# Side-chain changes in a nanobody against a DUF4159 protein

The starting design is a nanobody that sets all three CDR loops against a largely helical surface of its target, a DUF4159 domain-containing protein from an Acidobacteriota bacterium.

Target sequence: MKSSRVSLLLLFFLAVLPAYSQRQRQPRLPGYWNENADQVVREFTFARLIYPSWGWRESWTTDYPKADHQFLQGLRGWVQSLLAISGQPVAVSMHDPKVYDYPFIYCVEPGGMELNDNDAAAMREYLLRGGFLMLDDFWGEREWQNVQIQMKKIFPEYTIQELPLTHPLFHCYFDIDEVVQVPNVGNWVYSHQTSEKGGYVPHYEAVVADDGRVLVLIARNTDNGDAWEWIDEPQYALKFGLAAYRLGMNAIVYSMTH

Starting binder: EVQLVESGGGLVKPGGSLRLSCAASGFTGIFFASAWFRQAPGKEREFVSAIFINGRTYYVDSVKGRFTISRDNAKNSLYLQMNSLRAEDTAVYYCAALSLRGDLEGEFEYWGQGTLVTVSS

A model of the two together, with the target as the first chain:
């Protein structure tokens, strides 16, 4: 029973980690213990990060809000009885106190990200207090080098490392056994290419705290947001949608339980 | 184990209507994708319609405006409302599903045995 096991694993997972998860972060999901009659339902909101970028373009707006809406609709169908899912995604600044309402924030096209000291300090504080950041849709060596620079501003004491597929993040809900390059929908529809800007090899990387908690999940050379957005292109969705949904759902479950 | 069972096929005159159902057992939650396919005698199986996890639907051009796919997640059931039926809609109709744990090749994992639809005067 894959679906019943998935639903049971989510519910069991949320229930099994009450004491330790609650201490590591102000939990956004206390009371999501459907095996306990005194559990209180909490609302999950998909939050997209507003971040400064170099140049004339506001890269955080890529695929906003269609990708966010479509992913939320899939998630809502998945966990409907025990997790209240907001019908509206939000965009949030790292300086807005409301960022602490969102255990998971999504950042698209960080290749041009340009944090000042105050930005880096705000992101650092959010992440150390139990927040989680997912980076997606940046490509090639130039953007990778800039992402490394920006992450180093946030965490001078940590480096980005390959996150092995044996890591609990890849098994906390779905079993993710491969790194998938999700192409831009236009590139794939037009030429069946999966890479751009010389980013031929996809990677799942992370910034990991001393206690082993993933602070930042980094999907390099892959565009999971496009597969969320373009589920209404059936051949593209069938080929890439599962991988993108699984990664997103695992990241959300991980962020809520760690 | 997941099983899909179609029903609602039958004989109908051109211009008539039928509603197909597909009941899923052994599965909880919703599928990433659920679909109807059909196979006419002597032809290859062809895509008819799909509904994805986010509720988006697709139709092959020949059925747009006449067929409506829907699902009832509480009953684990998929439906195909077929209106304005034509002789060329005569086929065995199959439901198919792809779970979130399915093969990354994008192929449907589960198939029903089919229900016959005959459109004939």
């Amino acid at each position: 029973m894959k679906s019943s096991r998935v639903s049971l694993l989510l519910l069991f997972f949320l229930a099994v980690l009450p004491a330790y998860s609650q201490r590591q972060r102000q939990p956004r999901l206390p009371g999501y213990w459907n095996e306990n009659a005194d559990q209180v339902v909490r609302e999950f909101t998909f939050a997209r990060l507003i971040y400064p970028s170099w140049g004339w373009r506001e890269s955080w707006t890529t695929d906003y809000p269609k990708a966010d809406h479509q992913f939320l609709q899939g998630l809502r169908g998945w966990v409907q009885s025990l997790l209240a899912i907001s019908g509206q995604p939000v965009a949030v600044s790292m300086h807005d106190p409301k960022v602490y309402d969102y255990p998971f924030i999504y950042c698209v096209e960080p290749g041009g990200m340009e944090l000042n000291d105050n930005d880096a300090a705000a992101m650092r504080e959010y992440l150390l207090r139990g927040g989680f950041l997912m980076l997606d849709d940046f490509w090639g060596e130039r953007e990778w080098q800039n992402v490394q620079i920006q992450m180093k501003k946030i965490f001078p004491e940590y480096t980005i490392q390959e996150l092995p597929l044996t890591h609990p993040l890849f098994h906390c809900y779905f079993d993710i056994d491969e790194v998938v390059q999700v192409p831009n929908v236009g590139n794939w529809v037009y030429s069946h290419q999966t890479s751009e800007k010389g980013g031929y090899v996809p990677h799942y990387e992370a910034v990991v705290a001393d206690d082993g908690r993933v602070l930042v999940l980094i999907a390099r050379n892959t565009d999971n947001g496009d597969a969320w957005e373009w589920i209404d292109e059936p051949q593209y969705a069938l080929k890439f949608g599962l991988a993108a949904y699984r990664l997103g759902m695992n990241a959300i479950v991980y962020s809520m339980t760690h | 184990e997941v099983q899909l069972v179609e029903s609602g096929g039958g004989l109908v005159k051109p211009g008539g209507s039928l509603r197909l159902s597909c009941a899923a057992s052994g599965f909880t939650g919703i599928f990433f994708a659920s679909a109807w396919f059909r196979q006419a005698p002597g032809k290859e199986r062809e895509f008819v319609s799909a509904i994805f996890i986010n509720g988006r639907t697709y139709y092959v051009d020949s059925v747009k405006g006449r067929f409506t796919i829907s699902r009832d997640n509480a009953k684990n059931s998929l439906y195909l409302q077929m209106n304005s039926l034509r002789a060329e809609d005569t086929a065995v109709y199959y439901c198919a599903a792809l779970s979130l744990r399915g093969d990354l090749e994008g192929e449907f994992e589960y198939w029903g045995q089919g229900t016959l639809v005959t459109v004939s005067s």

Numbering runs sequentially along each chain, without an antibody scheme. In CDR1, binder Phe32 lies against a hydrophobic patch that includes target Ile231, Leu242 and Tyr245. In CDR2, binder Phe52 meets target Ile231 and Leu238. In CDR3, binder Leu100 rests on target Trp78 and Phe174, while the loop's backbone hydrogen-bonds to target Arg246.

All structures and outcomes here are computed predictions, plausible but untested by experiment. Each candidate is compared with its parent, the best design up to that point.

## 1. G29S

What does G29S in CDR1 do?

Prediction: The modelled interaction stays about the same. Binder Gly29 only grazes target Ser3, whereas serine rests against target Trp78. That contact brings no evident benefit, and the parent is kept.

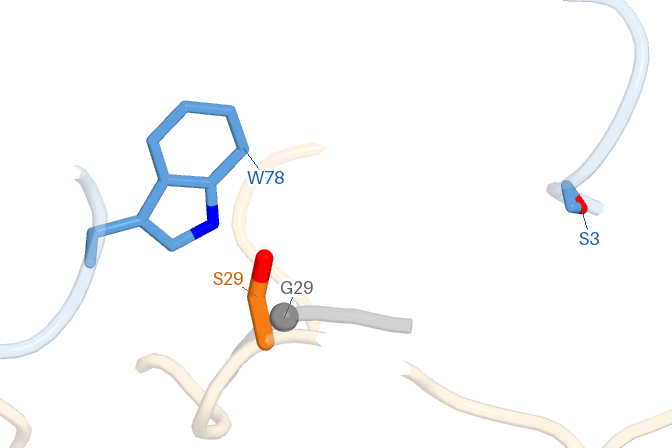
G29S, with the old residue in gray, the new in orange, and target Ser3 and Trp78 in blue. In every panel, a dashed line is a polar contact in that particular model; the description keeps to bonds found in a majority of the models.

## 2. G102Q

What happens when G102Q adds a side chain in CDR3?

Prediction: The modelled interaction gets weaker. The backbone hydrogen bond to target Arg246 survives, but the pose shifts and binder Arg101 loses its bond to the backbone of target Tyr173. Glutamine may need more room than this spot offers, so glycine stays.

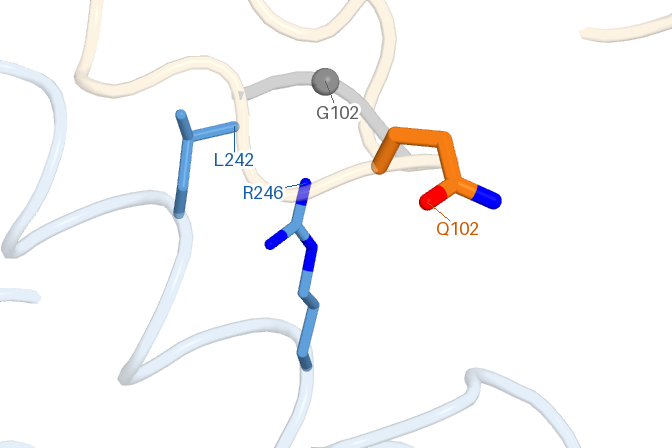
G102Q beside target Leu242 and Arg246.

## 3. L104E

How does the design respond to L104E in CDR3?

Prediction: A far weaker modelled interaction results. Binder Leu104 lies against target Glu178, Leu242 and Ala243. The candidate cannot be placed reliably, so its contacts are unknown, but a carboxylate would plausibly suit neither the acidic neighbour nor the nonpolar ones. Leucine is retained.

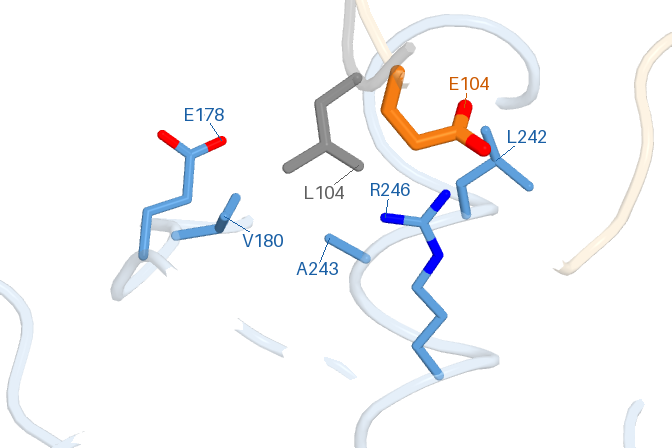
L104E laid onto the parent's pose, with target Glu178, Leu242, Ala243 and Arg246.

## 4. A33V and Y58H

What comes of pairing A33V in CDR1 with Y58H in CDR2?

Prediction: The modelled interaction gets stronger, and this candidate becomes the parent. Valine sits against target Leu238, which alanine hardly reached, while histidine keeps tyrosine's contact with target Pro234. Binder Phe27 also gains target Trp78, although binder Phe108 leaves target Leu238. Fuller hydrophobic packing may help, but neither change can be credited alone.

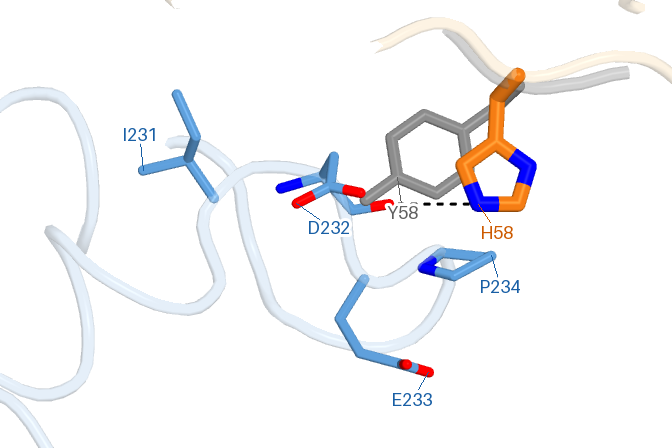
Y58H beside target Ile231, Asp232, Glu233 and Pro234.

## 5. I30N

What follows when I30N makes a CDR1 position polar?

Prediction: This change strengthens the modelled interaction and is carried forward. Binder Ile30 simply leans on target Gly77; asparagine keeps that contact, and the two backbones now form a hydrogen bond. Since the side-chain amide is not part of that bond, it may help by favoring a suitable loop shape.

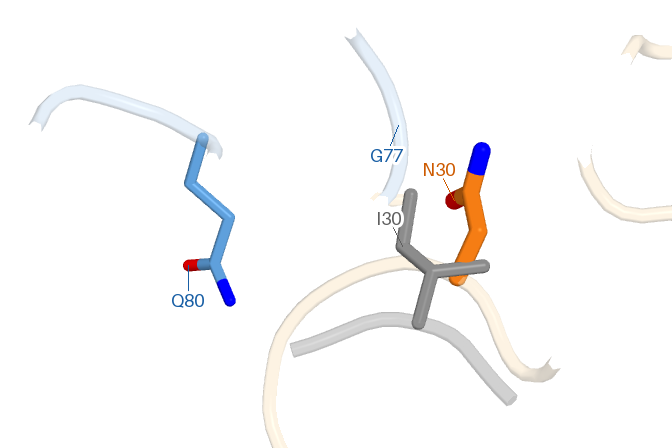
I30N with target Gly77 and Gln80.

## 6. L100F

How does L100F, an aromatic ring in CDR3, fare?

Prediction: The modelled interaction becomes much weaker. Phenylalanine keeps leucine's contacts with target Trp78, Phe174, Tyr245 and Arg246, and adds target Ile231 and Leu242. However, binder Ile53 loses target Tyr245, and binder Asn54 loses packing against target Gln70 and Ile231. The ring may crowd CDR2 off a shared surface. The parent stands.

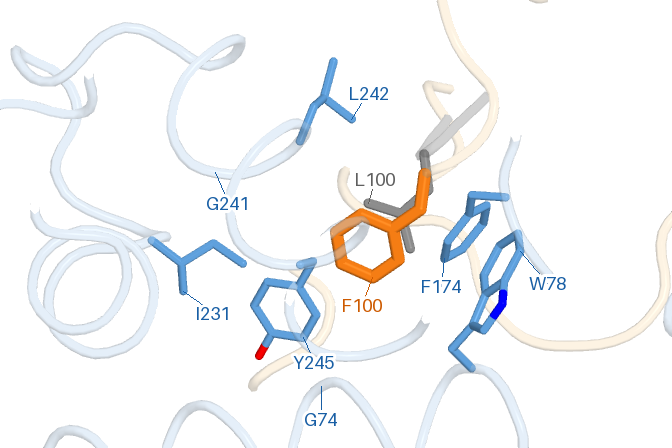
L100F among target Trp78, Phe174, Ile231, Leu242 and Tyr245.

## 7. N30G

What is the effect of N30G, which removes a side chain?

Prediction: It weakens the modelled interaction. Binder Asn30's backbone bond to target Gly77 disappears, and glycine merely brushes target Gly77, Trp78 and Gln80. A backbone bond can thus depend on the side chain, perhaps because glycine leaves the loop too flexible. Asparagine stays.

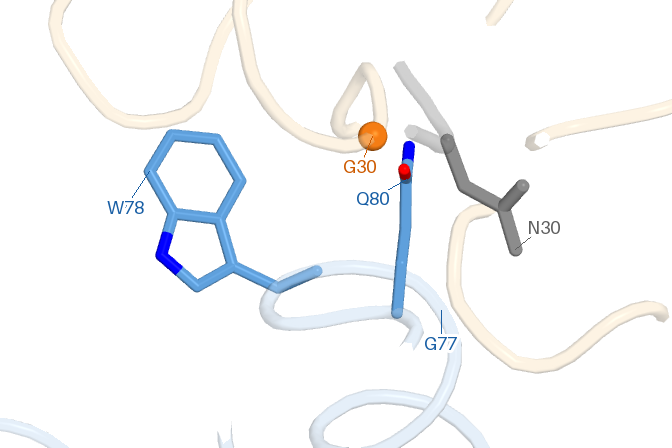
N30G near target Gly77, Trp78 and Gln80.

## 8. F32M and F52M

What happens when F32M and F52M exchange rings for flexible chains?

Prediction: Together they leave the modelled interaction far weaker. Binder Met32 keeps target Ile231, Gly241 and Leu242 but loses target Leu238 and Tyr245. Binder Met52 holds target Ile231 and gives up target Asp232 and Leu238. Broad rings probably cover this patch better, though each position's share is unknown. Both changes are dropped.

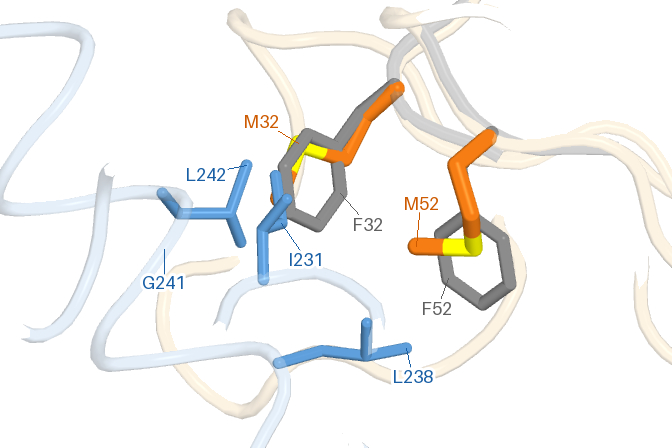
F32M and F52M with target Ile231, Leu238, Gly241 and Leu242, the parent laid onto the new pose.

## 9. E105F

How does E105F, trading a CDR3 charge for a ring, turn out?

Prediction: The modelled interaction weakens sharply. In the parent, binder Glu105 forms a salt bridge with target Lys239. Phenylalanine finds no lasting contact, and binder Leu104 also loses its hold on that lysine. The charge pair appears important, and glutamate is kept.

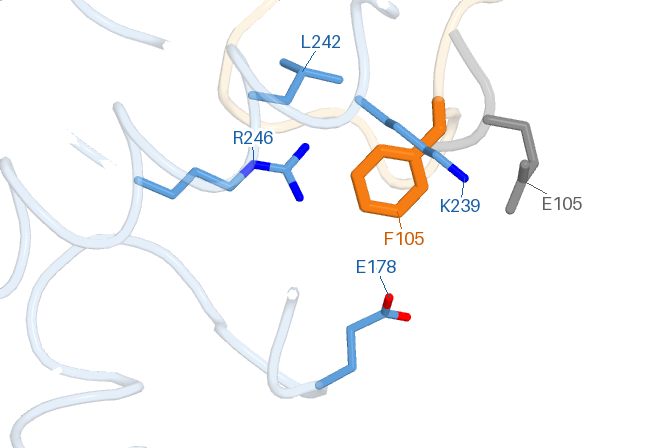
E105F with target Glu178, Lys239, Leu242 and Arg246.

## 10. L98I

What does L98I, a swap between isomers in CDR3, do?

Prediction: The modelled interaction comes out weaker, so leucine remains. Both residues only skim target Leu238 and Leu242, and these contacts do not explain the result. The effect may be indirect: binder Leu104 trades target Lys239 for Leu242, and binder Asn54 loses target Gln73.

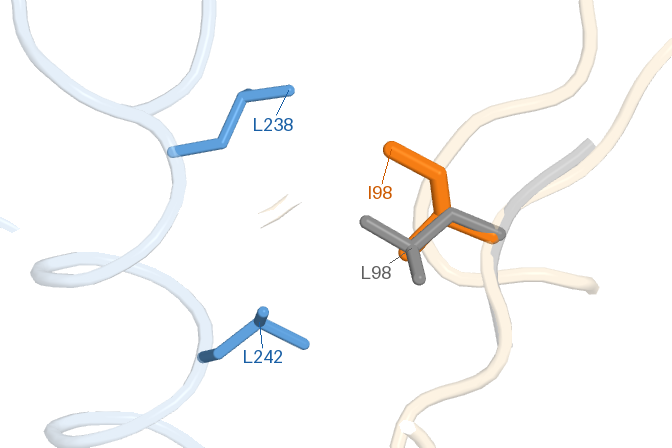
L98I beside target Leu238 and Leu242.

## 11. L98W

What about L98W at the same position?

Prediction: Tryptophan makes the modelled interaction much weaker and is not kept. It presses against target Leu238 and Leu242, which leucine scarcely reached, but binder Asn54 loses packing against target Gln70 and Ile231. With isoleucine also unfavorable, leucine's particular shape may help seat the surrounding loops.

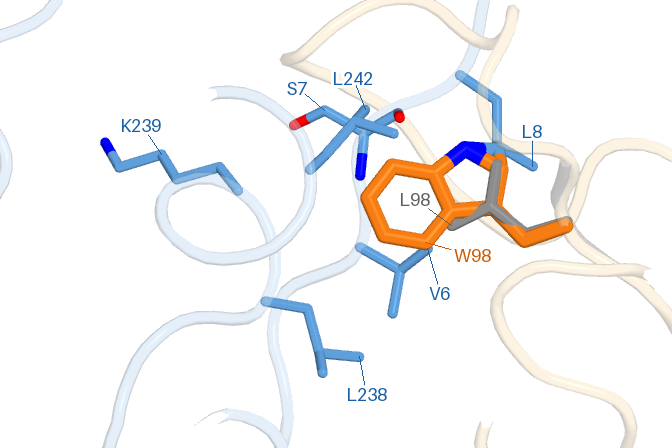
L98W with target Leu238, Lys239 and Leu242, the parent laid onto the new pose.

## 12. H58N

How does H58N in CDR2 affect the design?

Prediction: A stronger modelled interaction makes this the new parent. Like histidine, asparagine touches target Pro234, but it also hydrogen-bonds to the backbone of target Asp232. Its short amide seems well placed for this target loop, which likely accounts for the gain.

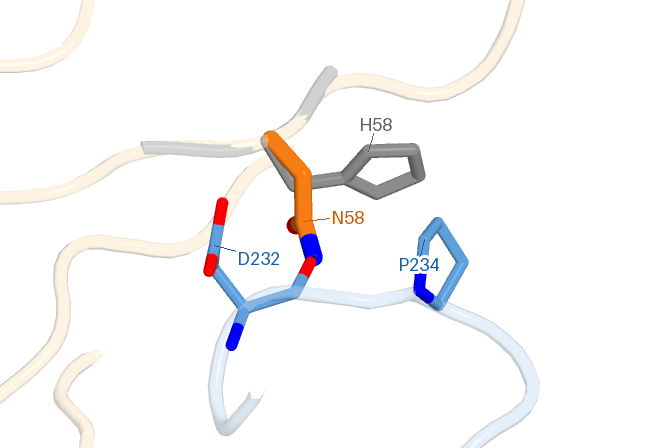
H58N with target Asp232 and Pro234.

## 13. L100D and L104W

What results from combining L100D and L104W in CDR3?

Prediction: The modelled interaction is far weaker. Binder Asp100 hydrogen-bonds to target Trp78 but lacks leucine's contacts with target Leu242 and Tyr245. Binder Trp104 keeps target Glu178 while losing target Lys239 and Ala243, and binder Asn30 lets go of target Gly77. Charge in a nonpolar site, excess bulk or both could be responsible. The leucines stay.

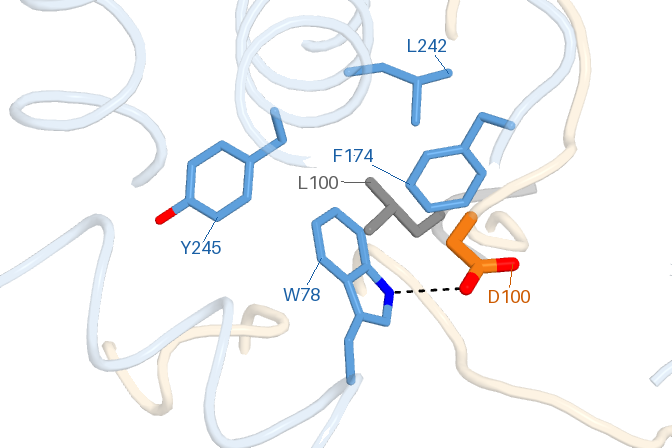
L100D among target Trp78, Phe174, Leu242 and Tyr245.

## 14. G29T

What does G29T do in CDR1?

Prediction: Threonine weakens the modelled interaction. It settles against target Trp78, which glycine only brushed, but binder Phe27 loses that tryptophan. Binder Asn30 exchanges its backbone-to-backbone bond with target Gly77 for other hydrogen bonds. Since serine was tolerated in an earlier parent, threonine's branching may be what disturbs the loop. Glycine is retained.

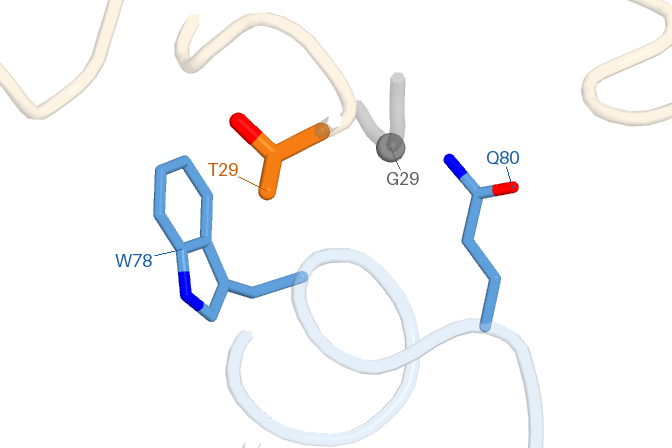
G29T with target Trp78 and Gln80, the parent laid onto the new pose.

## 15. F52H and L100S

How do the polar changes F52H and L100S fare together?

Prediction: The pair greatly weakens the modelled interaction and is set aside. Binder His52 keeps target Ile231 and Asp232 but loses target Leu238. Binder Ser100 gains a hydrogen bond to target Trp78 while losing target Leu242 and Tyr245. Reduced hydrophobic coverage is a likely cause, though it cannot be assigned to either change alone.

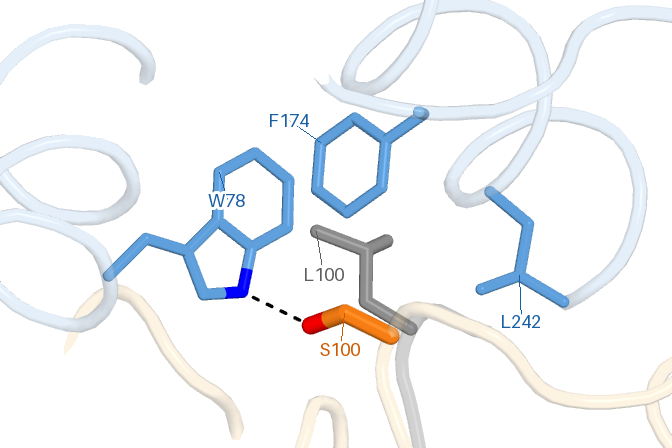
L100S with target Trp78, Phe174 and Leu242, the parent laid onto the new pose.

## What the predictions favor

The best design is candidate 12, which carries I30N, A33V and Y58N relative to the start. Its modelled interaction is far stronger than the starting design's.

Final binder: EVQLVESGGGLVKPGGSLRLSCAASGFTGNFFVSAWFRQAPGKEREFVSAIFINGRTNYVDSVKGRFTISRDNAKNSLYLQMNSLRAEDTAVYYCAALSLRGDLEGEFEYWGQGTLVTVSS

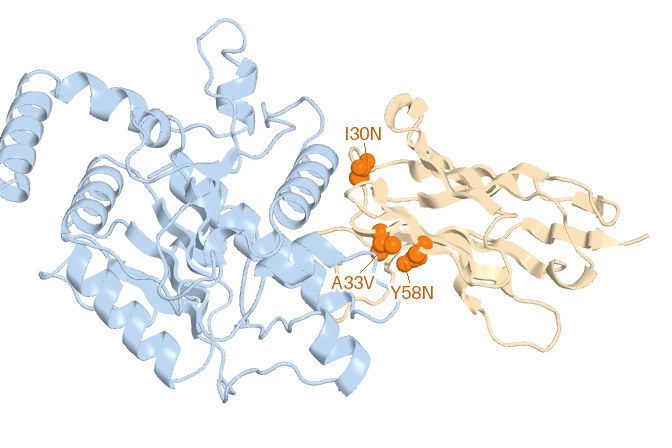
The final complex, with the target pale blue, the binder pale orange and side chains that differ from the start as orange spheres.

The predictions favor a closely fitted hydrophobic centre. Binder Phe32 and Phe52 cover the patch around target Ile231 and Leu238, with binder Val33 alongside, although these positions were changed only in pairs. Leucine suits binder position 100, against target Trp78, Phe174 and Tyr245, and also binder positions 98 and 104.

Around that centre, they favor specific polar contacts: binder Asn30 for the backbone bond to target Gly77, binder Asn58 for the backbone of target Asp232, and binder Glu105 opposite target Lys239. Glycine suits binder position 102, whose backbone meets target Arg246, and glycine or serine suits binder position 29.

In the binder, the predictions discourage large rings at 98, 100 and 105, an acid at 104, glycine at 30, glutamine at 102, and branching next to the backbone at 29 or 98. Polar residues at 100 also fare poorly in the pairs tried. An added contact is best judged together with what the neighbouring loops lose.